Mutating a minibinder against a Hyphomicrobiales sugar transferase domain

The surface this binder covers is mostly helical, with exposed phenylalanines and other nonpolar side chains lying among lysines and arginines. It belongs to a nucleotide-diphospho-sugar transferase domain-containing protein from Hyphomicrobiales. The binder has 73 residues and meets it mainly through its second helix.

Target sequence: MGKLGGGLMSHPIIVSYYTRNTAYEGHAAELRRSIDKLGLDCRIEPREAKSSWVENCAQKAQFIREMRERESRPILWIDADAVLRRPLHELVDSDADFATVRRRGWEISSGQVYFGTGSKAEALIDTWCKYCRDYPYIWDQVSLGYAWWDTSLRLNLNTLWLDERILLILNRKSFKRFFQIAFNQAAIIHKQESRRSKKNHRKILPEYRNDMLPEWWKEAARKNAPFPVGQERLDELGLG

Starting binder: SVSEEWKRMIAIGFKIVLAKHRDNIIEFVKFAVDVIDNGPGSPKERMKIIEDKLRELLPDMFDELSAIMLRYR

The predicted pose of the binder on its target:
């Protein structure tokens, strides 16, 4: 057994980075404290801001590829402006290639993403890096969704969809955030800082038609959102 | 036990934060009651007035309480 209980020893290593000399130093410290309190392993690294906004937006996928190469265990990316309140027992001893939350039944979240150790997980990360490089103005979360879909068409990718209730995105109003934190049992609390910094410069890949998505994704989307992408979301991405 | 210790630490932290803001809490409550009873406009408009006052008098209190919750729970 490791220095923790056996189940926690097999929890994926949590990886993240923060940009030096930004408010994210404080956020990353809070994330690290929350992980340490749970007795879990993490690798949260300082990184330099890139010279362009475009390069900064592509940096997450490239960092995750680096961690995949360096780490022999499954990895779990968590955004530096989040807090983890419990282990993700769903990911202990998982054989998944990829796991995350789908918001509203369709929107793949990139704020917490699991990657397994096998070649299919590597192919997904490589594809994601390619899309981020080739389409740098598209939000990396959207690029992940397309990369996941592309890789699923080419490979038998073992995907685990986490219950969306594990994730709580905090309201902007301080008193509402307090009551959310007090009464919501989510494992991961997102403060929304990274979302604000990326909003205005994103560009989506050329339109993906519904016939390019797996049927199970389309069915899940129909249950929670009649559109693959909500109009509010399209407006934020400048696709209106 | 370890799980019960976080409750004690939260209680201590909350007491400190509430004591720090005591006078502004009292002022806010008096204002809110007056607006409920005597304020202008619709109930929705009155709630907006109250919310704005909350942000004015207690801009930091809920963030301080949230930080305590996130640190210890």
């Amino acid at each position: 057994m490791g220095k923790l209980g056996g189940g926690l020893m097999s929890h994926p290593i949590i990886v993240s980075y923060y940009t030096r000399n930004t408010a994210y130093e404080g956020h990353a410290a809070e994330l690290r404290r929350s992980i340490d309190k749970l007795g879990l392993d993490c690798r949260i690294e300082p990184r330099e801001a890139k010279s362009s906004w475009v390069e900064n937006c592509a940096q997450k996928a490239q960092f995750i590829r680096e961690m995949r190469e360096r780490e022999s265990r499954p990895i779990l990316w968590i955004d530096a402006d989040a807090v983890l309140r419990r282990p993700l027992h769903e990911l202990v001893d998982s054989d998944a290639d990829f796991a995350t939350v789908r918001r509203r039944g369709w929107e793949i979240s990139s704020g917490q993403v699991y990657f397994g150790t096998g070649s299919k997980a590597e192919a997904l990360i490589d594809t994601w890096c390619k899309y981020c490089r080739d389409y740098p103005y598209i939000w990396d979360q959207v690029s992940l969704g397309y990369a996941w879909w592309d890789t699923s068409l080419r490979l038998n990718l073992n995907t685990l969809w986490l219950d969306e209730r594990i994730l709580l995105i905090l309201n902007r109003k301080s008193f509402k955030r307090f009551f959310q934190i007090a009464f919501n049992q989510a494992a991961i609390i997102h403060k929304q800082e990274s979302r604000r910094s990326k909003k205005n410069h994103r560009k989506i890949l050329p339109e993906y038609r519904n016939d390019m998505l797996p049927e199970w994704w389309k069915e899940a989307a129909r249950k929670n959102a009649p559109f693959p992408v909500g109009q509010e979301r399209l407006d934020e991405l400048g696709l209106g | 036990s370890v799980s019960e210790e976080w409750k004690r630490m939260i209680a201590i932290g909350f007491k400190i934060v509430l004591a720090k803001h005591r006078d502004n809490i009292i002022e806010f409550v008096k204002f809110a009651v007056d607006v409920i009873d005597n304020g202008p406009g619709s109930p929705k408009e009155r709630m907006k007035i109250i919310e704005d006052k909350l942000r004015e008098l207690l801009p930091d209190m809920f963030d301080e309480l949230s930080a305590i919750m996130l640190r210890y729970r």

All the structures and binding changes here come from a computer model's assessment of each variant, not from measurement. Each round mutates the best design so far, beginning with the starting binder.

Round 1. The binder bearing Phe14 to Gly and Glu51 to Tyr is predicted to stick to the target far worse than the start. Phe14, on the first helix, originally rests against target Phe178, while Glu51 touches target Phe175 and forms a salt bridge with Lys173. The variant has no reliable placement, so either loss could matter, and both mutations are dropped.

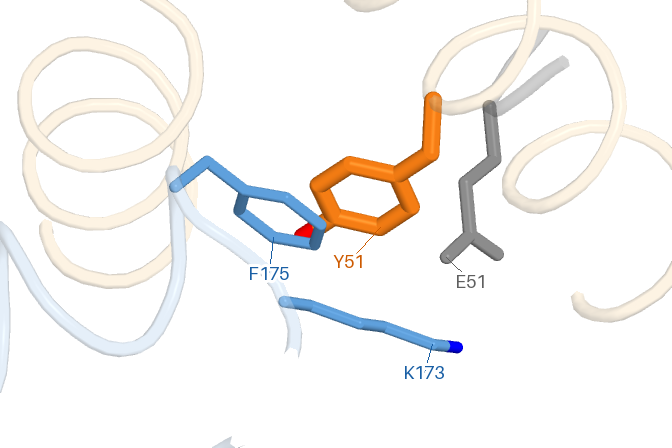
Glu51 to Tyr, overlaid on the earlier pose, with the old side chain gray, the new one orange, and target Lys173 and Phe175 blue. In every panel, a dashed line is a polar contact in that particular model; a bond that most other predictions lack is treated as absent in the text.

Round 2. Asp63 to His and Ser66 to Leu, placed in the second helix, shift predicted binding sharply for the worse. Asp63 normally hydrogen bonds to target Ser174, and Ser66 grazes target Arg177, Phe178 and Ile181. A lost bond or crowding by leucine could be responsible, but the new complex is too uncertain to tell.

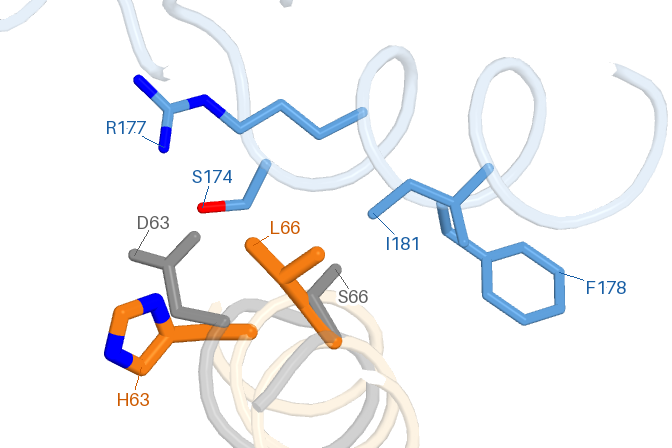
Asp63 to His and Ser66 to Leu beside target Ser174, Arg177, Phe178 and Ile181.

Round 3. Predicted binding, given Phe62 to Leu and Asp63 to Met, drops steeply. The Phe62 ring spans target Ser174, Phe175 and Phe178. Leucine probably covers less of that patch, and methionine is a poor substitute in Asp63's hydrogen bond, though no dependable structure emerges to confirm either idea.

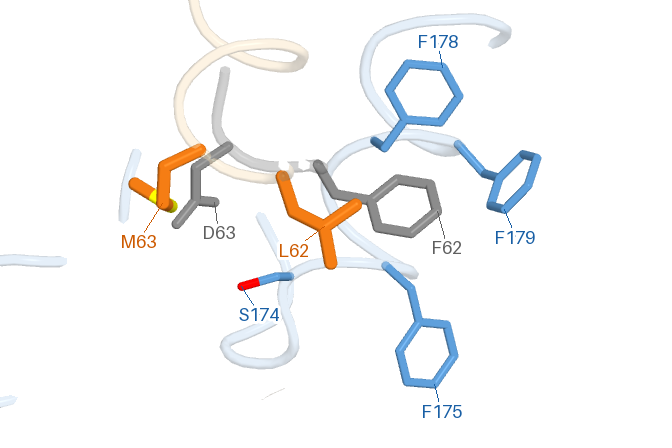
Phe62 to Leu and Asp63 to Met with target Ser174, Phe175, Phe178 and Phe179.

Round 4. The binder carrying Glu51 to Gln and Arg73 to Leu is expected to hold far less well than the start. Glutamine removes the charge that pairs with target Lys173. Leucine replaces the binder's last residue, which hydrogen bonds to target Lys37 and the backbone of Ala182. The model cannot settle on a binding position, leaving the cause open.

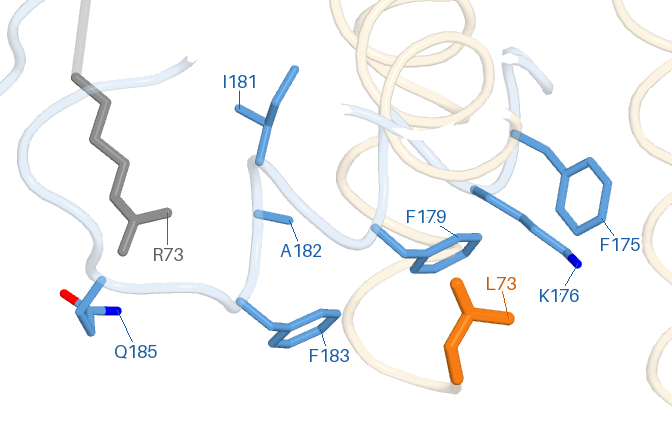
Arg73 to Leu, overlaid on the earlier pose, with target residues including Phe179, Ile181 and Ala182.

Round 5. Phe14 to Trp and Leu70 to Glu move computed binding strongly in the unfavorable direction. Tryptophan may be too bulky beside target Phe178, and glutamate brings a charge to where Leu70 nestles against the target's nonpolar Val83 and Ile181. Both are inferences from the old contacts, as the variant docks unconvincingly. The start remains the best design so far.

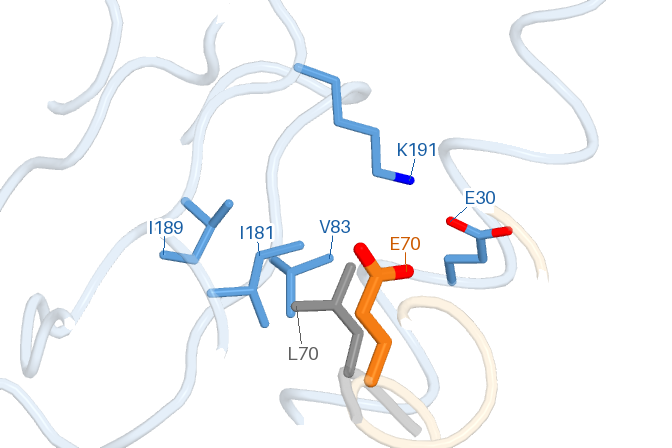
Leu70 to Glu, overlaid on the earlier pose, near target Glu30, Val83, Ile181, Ile189 and Lys191.

Round 6. Modelled binding, given Met69 to Leu, rises. Methionine at this second-helix position leans only on target Ala182, whereas leucine also reaches Phe178 and Ile181. Its compact, branched side chain seems a better fit for this nonpolar face of the target helix. Leu69 is carried forward.

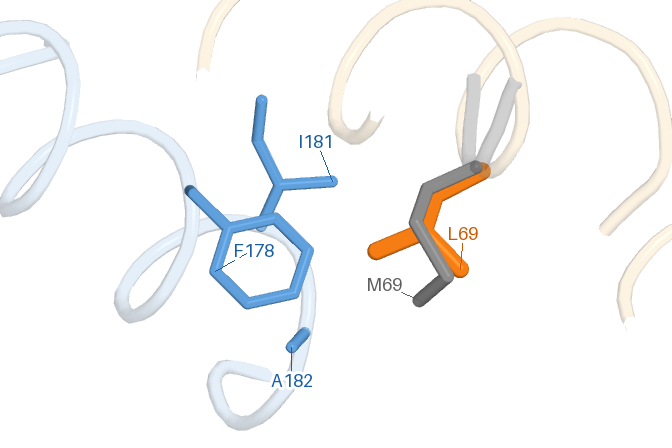
Met69 to Leu against target Phe178, Ile181 and Ala182.

Round 7. The binder bearing Arg71 to Lys is predicted to stick about as well as the best design so far. Lysine keeps the backbone hydrogen bond to target Lys37 and no longer sits close to target Arg33. It is still positive, which may limit any relief from repulsion. Arg71 stays.

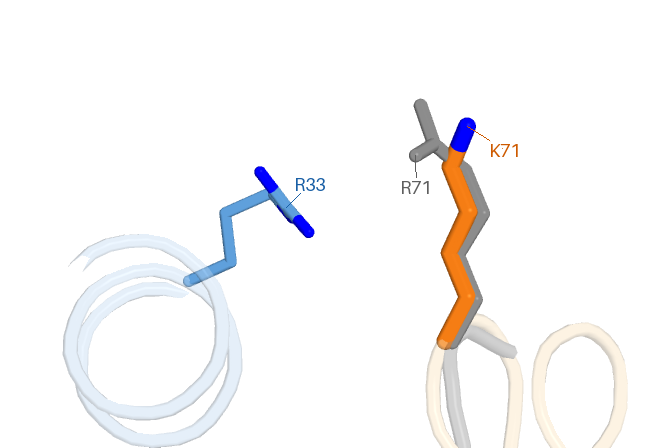
Arg71 to Lys near target Arg33.

Round 8. Asp63 to Leu and Tyr72 to Ile, placed in the best design so far, set predicted binding back a long way. Asp63 here has a salt bridge to target Arg196 as well as its bond to Ser174, and leucine can make neither. Tyr72 only brushes target Lys37, so Asp63 looks the costlier loss, but the mutations are not separated and the variant's placement is unreliable.

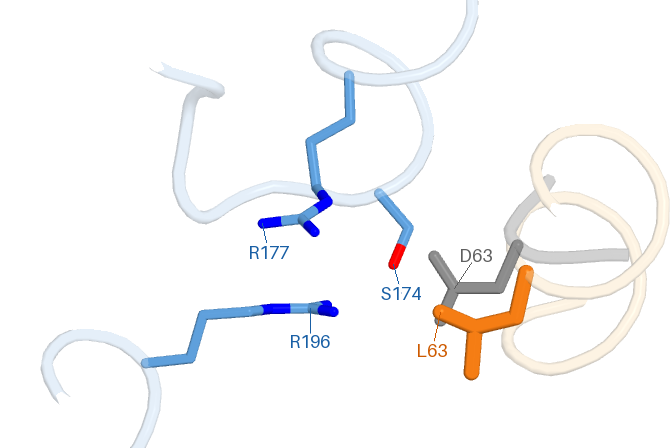
Asp63 to Leu, overlaid on the earlier pose, with target Ser174, Arg177 and Arg196.

Round 9. Computed binding, given Arg55 to Glu and Arg73 to Met, rises greatly. Both arginines sit near like charges, Arg55 by target Lys173 and Arg73 by target Arg85. The new Glu55 lies against target Lys173 and Ser174 and hydrogen bonds to the Ser174 backbone, while Met73 gives up a backbone bond to target Lys37 and only skims the surface. The salt bridge to Lys173 also passes from binder Glu51 to Asp52. Reduced repulsion is a plausible explanation, though the credit belongs to the pair. Both mutations are kept.

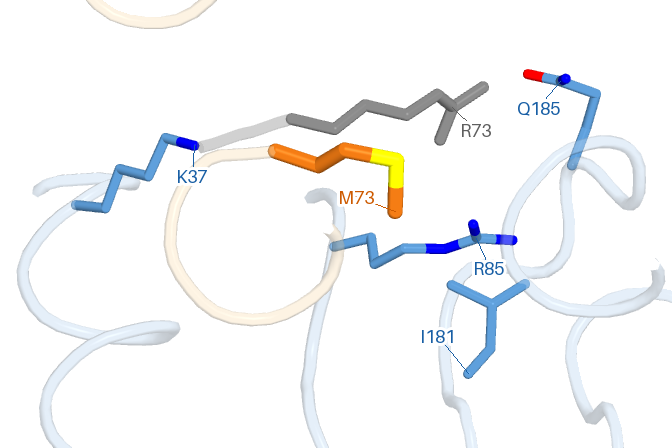
Arg73 to Met with target Lys37, Arg85, Ile181 and Gln185.

Round 10. The binder with Arg71 to Tyr is expected to hold about as well as the best design so far. Tyrosine lies against target Arg33, replacing a like-charge pairing with direct contact. That sounds helpful, and the contacts do not explain why it makes so little difference. It is not adopted.

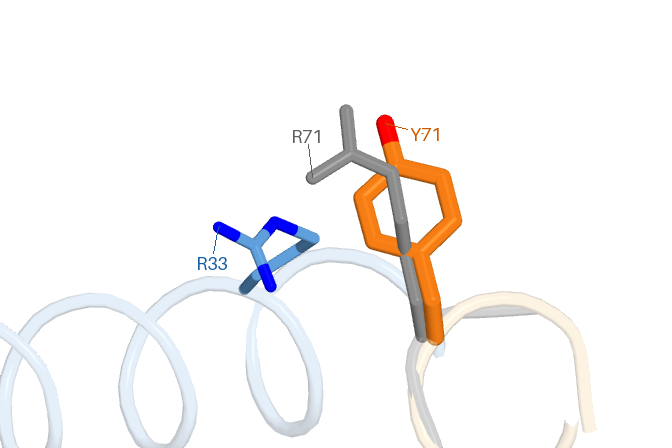
Arg71 to Tyr beside target Arg33.

Round 11. Glu55 to Asp and Ser66 to Asp together shift modelled binding heavily for the worse. The shorter Asp55 may miss the backbone of target Ser174, while Asp66 puts a charge near the target's nonpolar Phe178 and Ile181, where shedding water would be costly. Without a trustworthy complex, this round alone cannot decide between them.

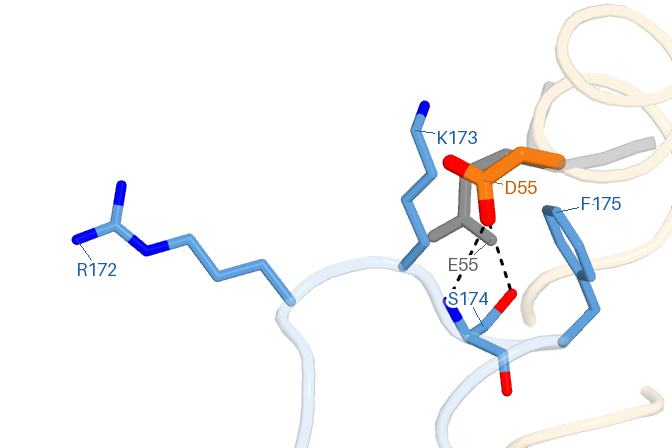
Glu55 to Asp with target Arg172, Lys173, Ser174 and Phe175.

Round 12. Predicted binding, given Glu51 to Phe, stays about level. Either side chain touches target Phe175, and the ring brings no evident advantage. Elsewhere, binder Asp52 loses its salt bridge to target Lys173, and binder Asp63 trades its bond with target Ser174 for a salt bridge to Arg177. These changes may offset one another, and Glu51 stays.

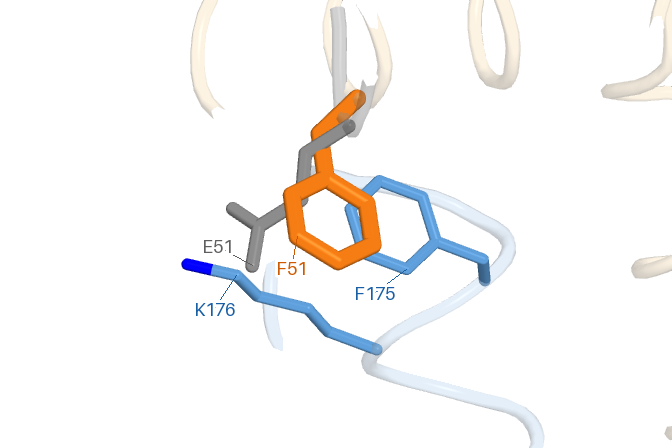
Glu51 to Phe near target Phe175 and Lys176.

Round 13. The binder bearing Leu54 to Ile and Pro59 to Gly is computed to stick about as well as the best design so far. Isoleucine preserves the nonpolar contact with target Phe175, and glycine, like proline, hardly meets target Ser174. The interface appears little altered, and neither mutation is kept.

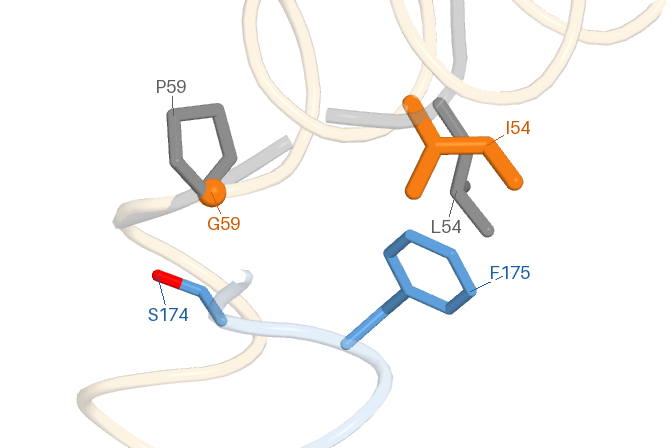
Leu54 to Ile and Pro59 to Gly with target Ser174 and Phe175.

Round 14. Glu51 to Val and Leu69 to Val shift predicted binding unfavorably. Val51 still touches target Phe175, but Val69 reaches only target Ile181, losing Phe178 and Ala182. Binder Leu70 also slips off target Val83, and binder Asp63 switches from target Ser174 to Arg177. The shorter reach at position 69 is the likelier cause, although it is not tested alone.

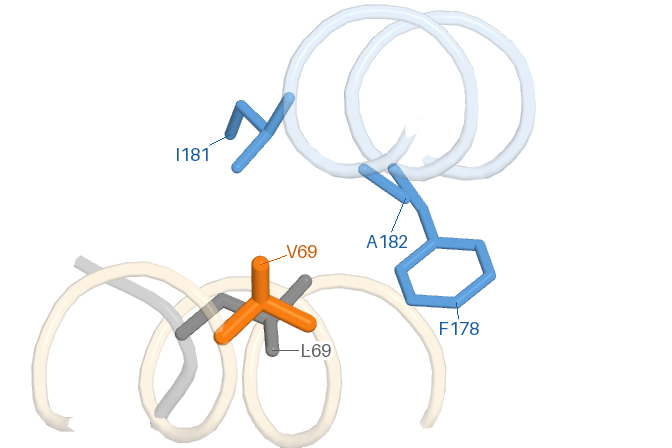
Leu69 to Val against target Phe178, Ile181 and Ala182.

Round 15. Modelled binding, given Trp6 to Asn, holds roughly steady. Tryptophan at this first-helix position has no consistent contact with the target, and asparagine merely grazes target Lys37. The site seems peripheral to the interface, and Trp6 remains.

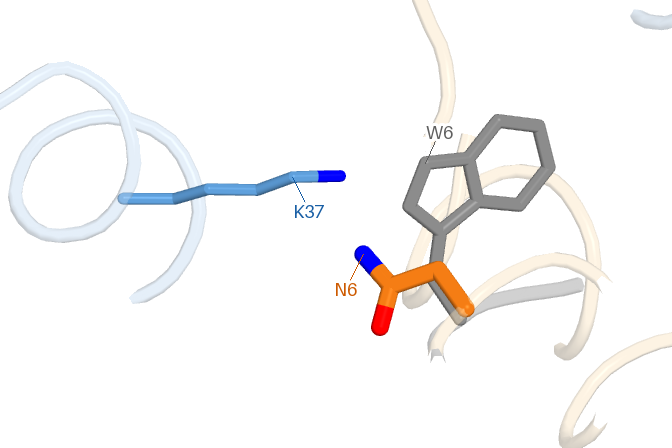
Trp6 to Asn near target Lys37.

Round 16. The binder carrying Glu55 to Arg and Leu65 to Pro is predicted to stick far worse than the best design so far. Arginine returns a positive charge to the neighborhood of target Lys173. Proline replaces a leucine that rests on target Phe178 and, lacking a backbone amide hydrogen, may distort the helix. Both could contribute, but the model finds no convincing bound arrangement.

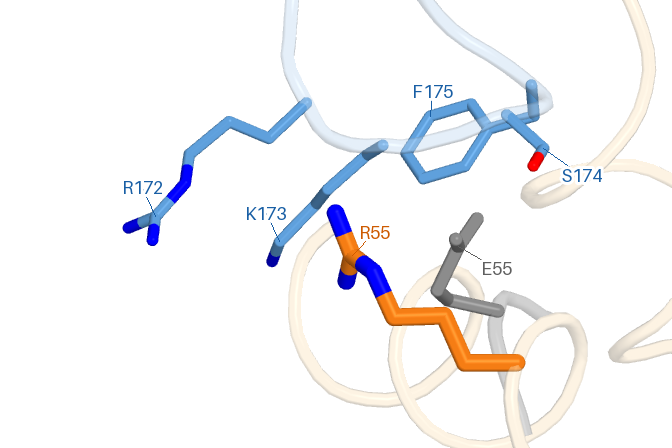
Glu55 to Arg, overlaid on the earlier pose, with target Arg172, Lys173, Ser174 and Phe175.

Round 17. Glu55 to Asp, placed alone in the best design so far, leaves computed binding about where it was. Aspartate keeps the contact with target Lys173 but loses those with Ser174, suggesting that the charge matters more than the hydrogen bond. It also points to Ser66 to Asp, alone or in combination, as the trouble in round 11. Glu55 is retained.

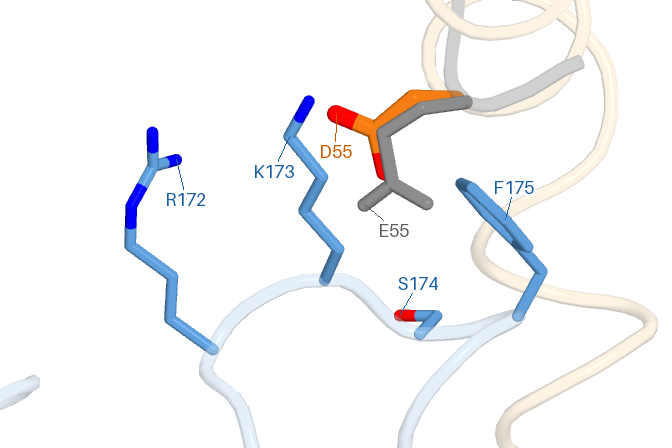
Glu55 to Asp beside target Arg172, Lys173, Ser174 and Phe175.

Round 18. Predicted binding, given Glu51 to Pro, stays about level. Proline still touches target Phe175, while binder Asp63 again exchanges target Ser174 for Arg177. Position 51 seems permissive in this design, perhaps because it no longer supplies a salt bridge. The mutation is not kept.

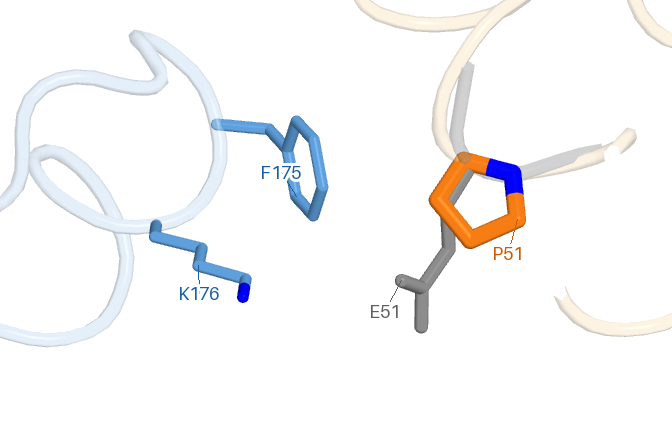
Glu51 to Pro near target Phe175 and Lys176.

The best design overall is the one from round 9, which combines Arg55 to Glu, Met69 to Leu and Arg73 to Met. Its interface is modelled with confidence, and its predicted binding is far better than the start's.

Final binder: SVSEEWKRMIAIGFKIVLAKHRDNIIEFVKFAVDVIDNGPGSPKERMKIIEDKLEELLPDMFDELSAILLRYM

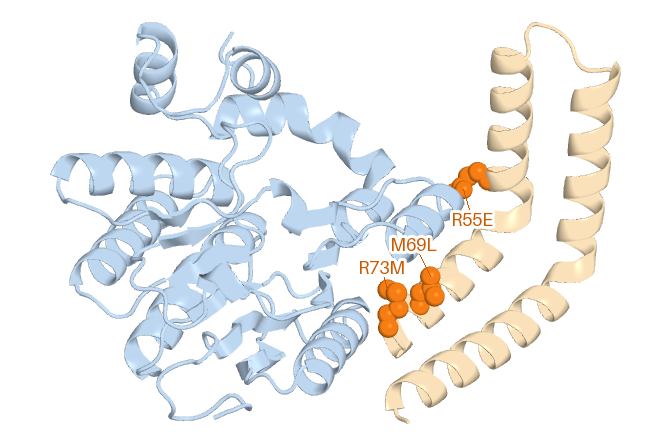
The whole final complex, with the target pale blue, the binder pale orange and the side chains that differ from the start as orange spheres.

Against this target, the predictions favor a broad nonpolar face. Binder Phe14, Phe62, Leu65 and Leu69 gather around target Phe178, binder Leu54 and Phe62 cover target Phe175, and binder Leu70 meets target Val83, Ile181 and Ile189. Position 69 does better with leucine than with methionine, and probably than with valine, while position 54 appears to accept isoleucine too.

Around that face, they favor acidic side chains opposite the target's positive ones: Asp52 and either Glu55 or Asp55 by target Lys173, and Asp63 by target Ser174 and Arg196. An uncharged residue at binder position 73 fares well alongside Glu55. Binder positions 6, 51, 59 and 71 show room for variation in the later designs.

The predictions disfavor keeping arginine at both 55 and 73, and every variant that replaces Asp63 fares far worse. Leucine or aspartate at 66, a charge at 70, proline at 65 and replacement of Phe14 or Phe62 also look best avoided, though each of these warnings comes from mutations made in pairs.